The site on this Streptomyces DUF756 domain-containing protein posed an awkward chemical problem: acidic side chains lay among aromatic rings, prolines and glycines, spread over strands and loops. A binder to such a surface has to cover the nonpolar parts without burying charges or backbone groups that lack a partner.

Target sequence: MTDADGGSVARMRVTNRGTDSLELILEPYGSDHWLRPRETFVVVAYGFGDADPFEVEHEPAVVTVHLGGHGHVTDVRGDGVACAHGRPETCEETPV

Starting minibinder, 85 residues: SEEEERRRRELEELKKRFLRLMEVYRRMASPEEREKIDKAKNTAEFYLDENGIIVIRLDPGVEVPPNVLLMYYLMAIKYNAKLIV

Modelled complex:
């Protein structure tokens, strides 16, 4: 996929093949996204020029995607994903 | 004061995040853009003003790549800081 001759668009699919929610952090925005088991999100990057479109850092329950330019996360249909989607209860609500 | 101490902790957190993100940008950048990123990193200033507001001051003589400028705006929003370009 390309925009007009002003730059390239890059897409990267991220699929959670585990049994627990997987956190996906999109930098530099700091936004959280949560994949349920078996879910796939698409990270869309643009405006990266000559830079790499993505750098991916993996930890046991977290994937951090750094963008070389701008971008966002969608589901496979291209729709936005709410911040609370798939968030584990232990992260969202802490018993007092 | 407790409020000033909290603001100072926020400033230190902002500085740490800034350095972390600039290192990533440097790795992702083309060789030609790395000098611009290094210069932007080395000339940006972070401090508390007389009212306890976090200030991010950029050197007006230093070119800031668009993705780095976006990062400054996002940090200013997150920390309710002044951005001086």

All structures and outcomes here were computed, and none was checked at the bench.

In the starting model, the binder's first helix supplied Arg17 and Arg27 for salt bridges, with Leu21, Val24 and Met28 for packing. Its third helix contributed Asn67, Leu70 and Leu74. Each trial was built on the current lead, meaning the best design up to that point, and compared with it.

## Trial 1: Position 10

The glutamate 10 to leucine variant was predicted to bind the target worse. Binder Glu10, in the first helix, had no lasting contact with the target, yet the variant could not be placed reliably on the site. The contacts did not explain this result.

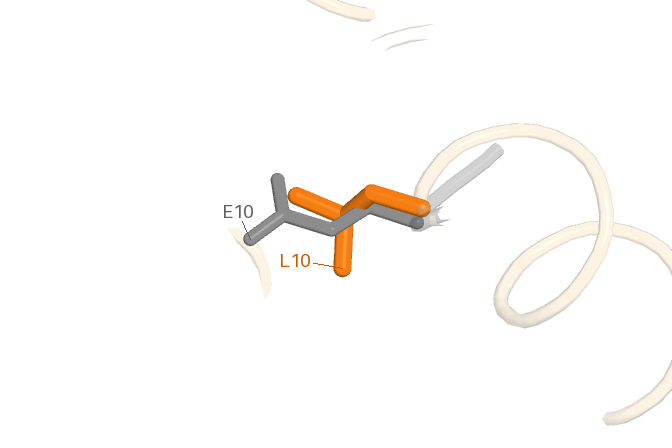
Glutamate 10 to leucine, overlaid on the earlier pose, with the old side chain gray and the new one orange; target residues, blue in other close-ups, are too distant to appear. In every panel, a dashed line is a polar contact in that particular model; only those that persist from model to model count as bonds in the text.

## Trial 2: Position 17

When arginine 17 to methionine was introduced, the computed verdict was weaker binding. From the first helix, binder Arg17 had formed a salt bridge with target Glu27 and a hydrogen bond to the backbone of target Pro28. Methionine's side chain could supply neither, and no dependable binding arrangement emerged, although that alone did not show those bonds to be essential.

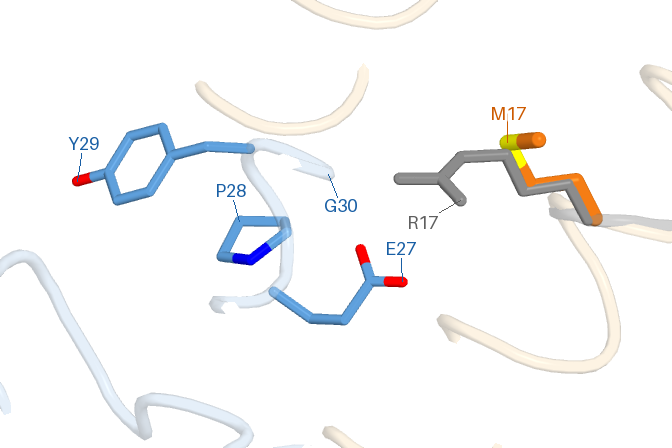
Arginine 17 to methionine, overlaid on the earlier pose beside target Glu27, Pro28, Tyr29 and Gly30.

## Trial 3: Position 74

Next came leucine 74 to valine, which helped predicted binding greatly. In the third helix, binder Leu74 had rested against target Pro28 and Tyr29, whereas valine touched only Tyr29. Binder Asn67 gained a hydrogen bond to the backbone of target Leu67, while binder Arg17 lost its bond to target Pro28 and binder Met28 lost contact with target Gly68. A shorter side chain may have let the helix seat better. This variant became the current lead.

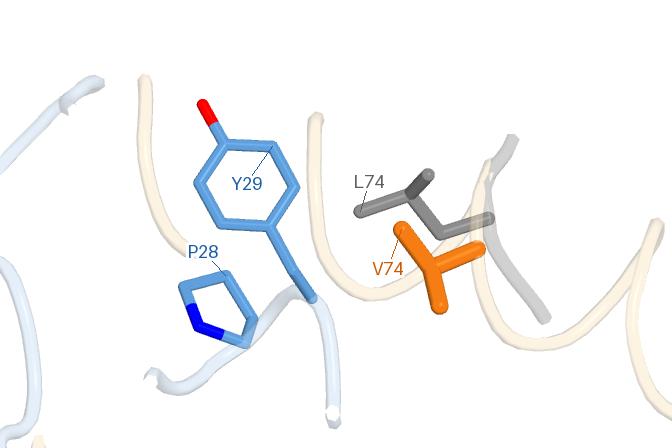
Leucine 74 to valine, with target Pro28 and Tyr29.

## Trial 4: Position 28

Given methionine 28 to glutamine, modelled binding dropped sharply. Near the end of the first helix, binder Met28 had nestled against target Asp52, Phe54, Glu55, His66 and Leu67, with a backbone-to-backbone hydrogen bond to Asp52. The variant had no convincing fit. Glutamine is similar in length, so its polar amide was the likely problem in a spot partly lined by hydrophobic residues.

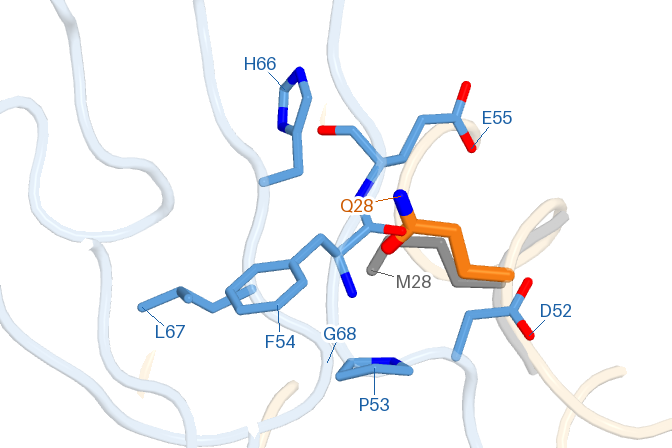
Methionine 28 to glutamine, overlaid on the earlier pose near target Asp52, Phe54, His66 and Leu67.

## Trial 5: Position 28

Incorporating methionine 28 to arginine greatly reduced expected affinity. A positive charge might have looked attractive near target Asp52 and Glu55, but the methionine's extensive packing gave way to an uncertain placement of the whole binder. As with glutamine, the spot seemed to call for nonpolar contact despite its acidic neighbours.

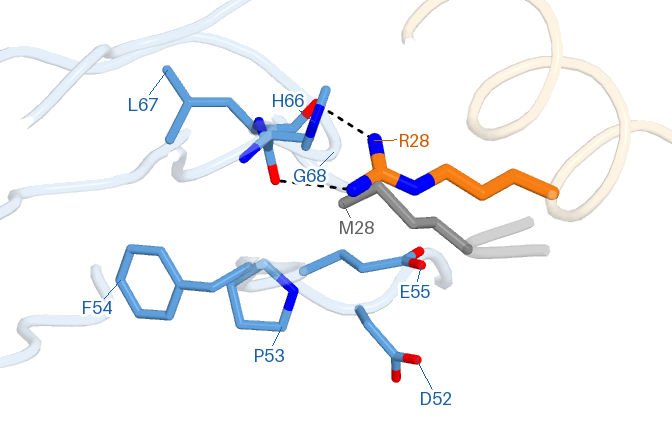
Methionine 28 to arginine, with target Asp52, Phe54, Glu55 and His66.

## Trial 6: Position 25

With tyrosine 25 to valine, the binder was predicted to hold the target far less firmly. In the current lead, Tyr25 of the first helix lay against target Pro28 and His66. The variant found no well-defined position, plausibly because a short, branched side chain could not replace the reach and flat face of the ring.

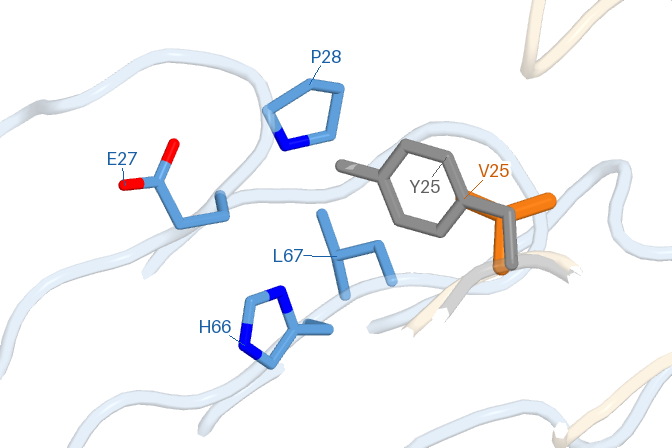
Tyrosine 25 to valine, overlaid on the earlier pose near target Pro28 and His66.

## Trial 7: Position 71

The methionine 71 to phenylalanine variant bound much worse in the prediction. Binder Met71, in the third helix, had only grazed target Pro28, yet the substitution left no trustworthy complex. So light a contact did not explain the loss, though a rigid ring may have crowded the interface or the binder's own helices.

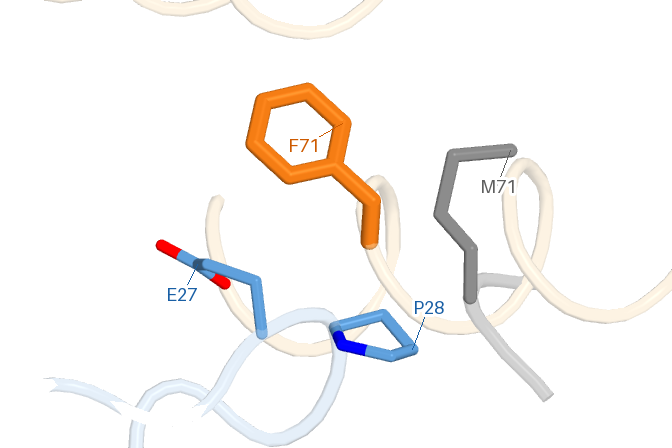
Methionine 71 to phenylalanine, with target Glu27 and Pro28.

## Trial 8: Positions 25 and 70

When tyrosine 25 to glutamine and leucine 70 to phenylalanine were introduced together, predicted binding was impaired. Binder Gln25 traded the ring's packing against target Pro28 and His66 for a hydrogen bond to the backbone of target Leu67. In the third helix, binder Phe70 kept the leucine's contact with target Tyr29 but lost Pro28.

Binder Met28 and Met71 gained packing against target Gly68 and Pro28, respectively, while binder Asn67 lost its bond to target Leu67 and its packing against Gly68. Neither substitution could be blamed alone.

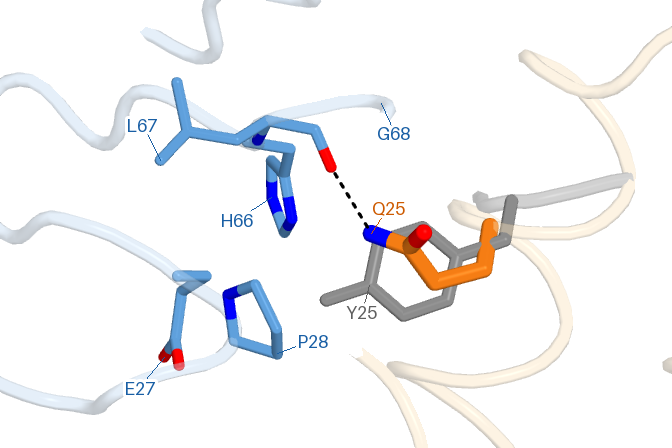
Tyrosine 25 to glutamine, with target Pro28, His66, Leu67 and Gly68.

## Trial 9: Position 77

Then came isoleucine 77 to glutamate, which helped modelled binding. Neither residue at this third-helix position made persistent contact with the target, so the interface offered no explanation. Glutamate may simply have suited the binder's helix or its surface better. The substitution joined Val74 in the current lead.

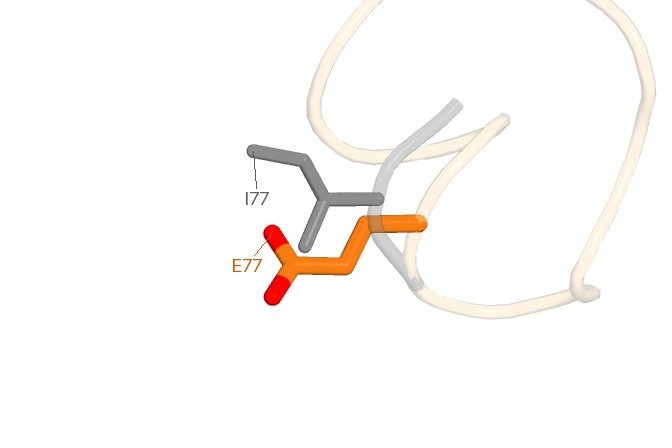
Isoleucine 77 to glutamate, with no target residue near enough to draw.

## Trial 10: Positions 70 and 74

Given leucine 70 to isoleucine and valine 74 to alanine, predicted binding rose. Binder Ile70 retained contact with target Pro28 and Tyr29 and added His70, while binder Ala74 still reached Tyr29. On the binder's first helix, Leu21 gained packing against target Glu27, and Arg27 gained packing against target Glu55 and a salt bridge with Glu57.

The pair may have helped both helices settle, although the separate contributions were unknown. Both substitutions were carried into the current lead alongside Glu77.

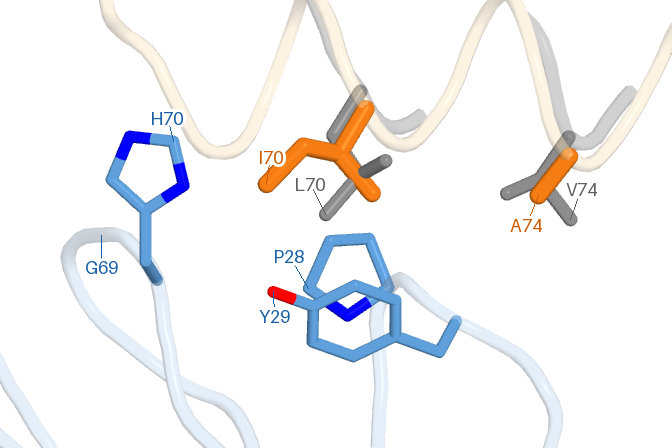
Leucine 70 to isoleucine and valine 74 to alanine, with target Pro28, Tyr29, Gly69 and His70.

## Trial 11: Position 30

Incorporating serine 30 to valine left expected affinity about the same. In the loop after the binder's first helix, either residue leaned on target Asp50, although binder Tyr25 lost touch with target His66 in the variant. The extra nonpolar surface brought no evident benefit, and the current lead kept serine.

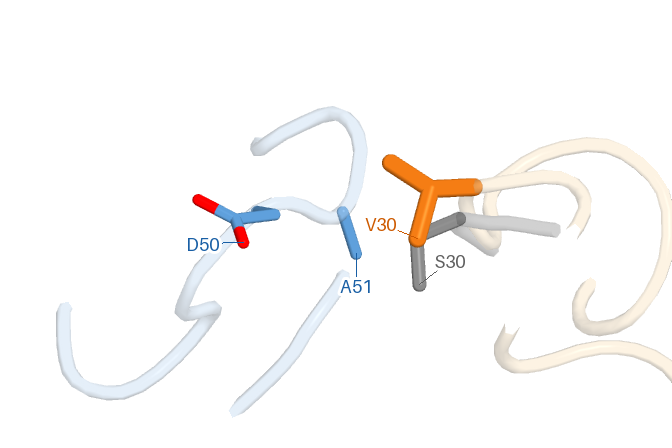
Serine 30 to valine, with target Asp50 and Ala51.

## Trial 12: Position 24

With valine 24 to lysine, the binder held the target less firmly in the model. Like valine, this first-helix lysine packed against target Glu55 and His66, and it added salt bridges to Glu55 and Glu57. However, binder Leu21, Tyr25 and Arg27 lost their packing against target Glu27, His66 and Glu55, respectively. The new charge pairs apparently did not make up for the disturbed fit around them.

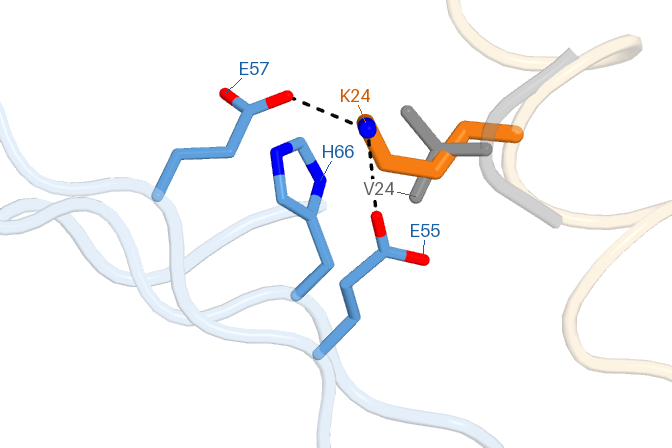
Valine 24 to lysine, with target Glu55, Glu57 and His66.

## Trial 13: Positions 24 and 28

The variant combining valine 24 to lysine with methionine 28 to asparagine was predicted to bind far worse. The original side chains had together covered the target patch around Phe54, Glu55 and His66, and without them the binder's placement became unreliable. Lysine alone had done less harm, which suggested an added penalty from asparagine, in keeping with the other polar replacements of binder Met28.

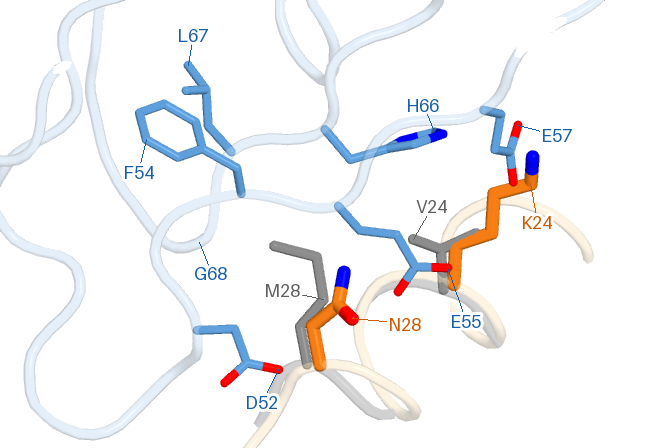
Valine 24 to lysine and methionine 28 to asparagine, overlaid on the earlier pose near target Phe54, Glu55, Glu57 and His66.

## Trial 14: Position 67

When asparagine 67 to glycine was introduced, computed binding weakened. From the third helix, binder Asn67 had touched target Pro28, Gly68 and Gly69 and hydrogen-bonded to the backbone of Leu67 and Gly68. Glycine merely brushed Gly68.

Elsewhere, binder Tyr25 exchanged target Pro28 and His66 for Gly68, and binder Pro66 lost target His70. Target Pro28 picked up a backbone hydrogen bond from binder Arg17 and packing from binder Leu21, but these seemed a poor trade for an amide matched to the target's backbone.

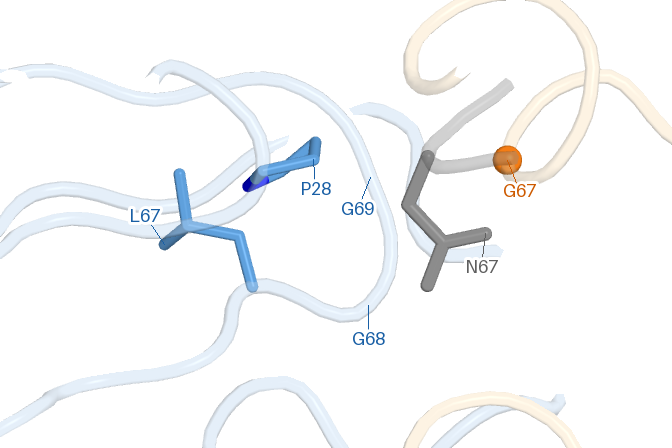
Asparagine 67 to glycine, with target Pro28, Leu67, Gly68 and Gly69.

## Trial 15: Position 17

As for arginine 17 to asparagine, it left predicted binding essentially unchanged. The salt bridge to target Glu27 disappeared, and binder Asn17 made no regular contact in its place. The bridge therefore looked dispensable in this design, and the earlier methionine result may have reflected methionine itself or the different background. The current lead kept arginine.

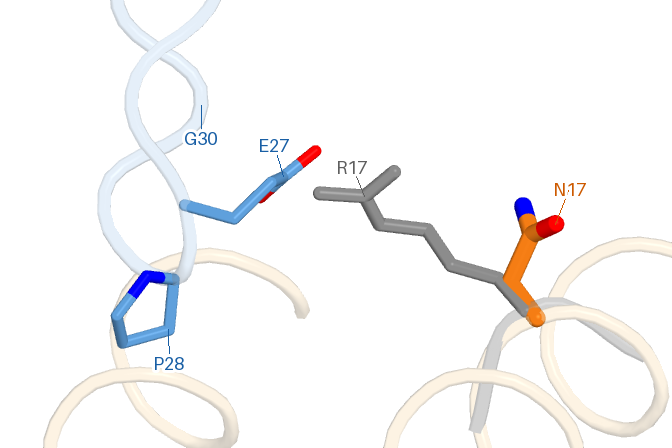
Arginine 17 to asparagine, with target Glu27, Pro28 and Gly30.

## Trial 16: Positions 27 and 28

Given arginine 27 to glutamine and methionine 28 to leucine, modelled binding fell steeply. Binder Arg27 had packed against target Glu55 and formed salt bridges with Glu55 and Glu57, none of which glutamine retained. Binder Leu28 preserved the backbone hydrogen bond and most of methionine's packing but missed target Leu67, and binder Tyr25 lost target His66. Lost charge pairing and shorter reach could both have mattered, and the trial did not separate them.

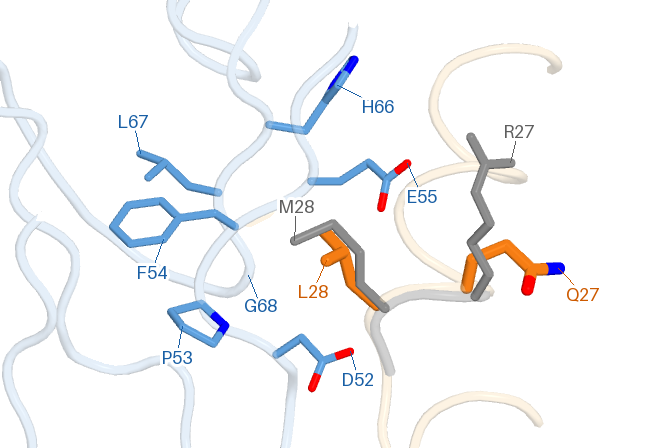
Arginine 27 to glutamine and methionine 28 to leucine, with target Asp52, Phe54, Glu55, His66 and Leu67.

## Trial 17: Position 25

Incorporating tyrosine 25 to aspartate cut predicted affinity severely. The binder ring that had covered target Pro28 and His66 was gone, and no credible complex formed in the model. As with valine, loss of the ring was the simplest reading, perhaps compounded here by a negative charge near target Glu27.

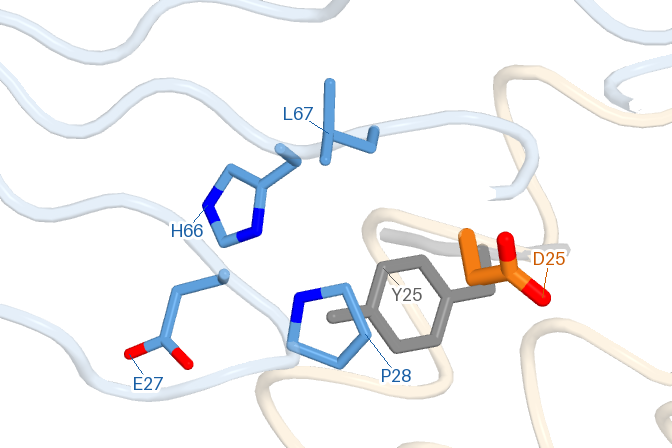
Tyrosine 25 to aspartate, overlaid on the earlier pose near target Glu27, Pro28, His66 and Leu67.

## The design and its lessons

The best design came from trial 10 and was predicted to bind far better than the start. Its net substitutions were leucine 70 to isoleucine, leucine 74 to alanine and isoleucine 77 to glutamate.

Final sequence: SEEEERRRRELEELKKRFLRLMEVYRRMASPEEREKIDKAKNTAEFYLDENGIIVIRLDPGVEVPPNVLIMYYAMAEKYNAKLIV

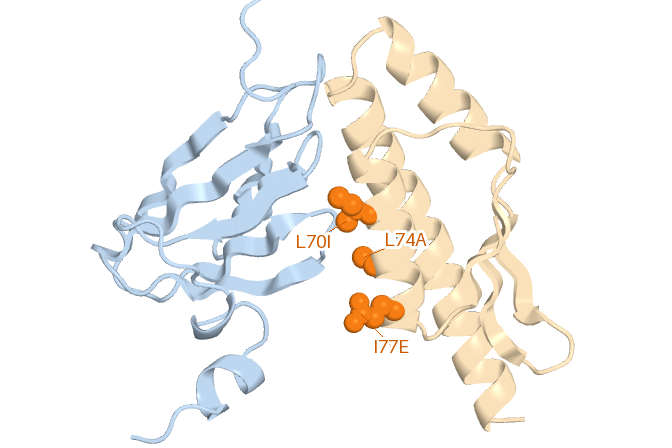
The whole final complex, with the target pale blue, the binder pale orange and the side chains that differ from the start as orange spheres.

On the binder's first helix, the predictions favored a long, nonpolar Met28 against target Phe54, His66 and Leu67, an aromatic Tyr25 across target Pro28 and His66, and a compact Val24. Binder Arg27 supplied positive charge to target Glu55 and Glu57, though it was never changed alone. On the third helix, they favored Asn67 for bonding to the target backbone, with an aliphatic Ile70 and a small residue at 74 against target Tyr29. Binder Glu77 helped without a steady contact.

The binder changes to avoid, according to the models, were polar or charged residues at 28, loss of the ring at 25, glycine at 67, phenylalanine at 71, leucine at 10 and methionine at 17. Lysine at 24 was also disfavored: even on this acidic site, preserving the packing appeared to matter more than adding salt bridges.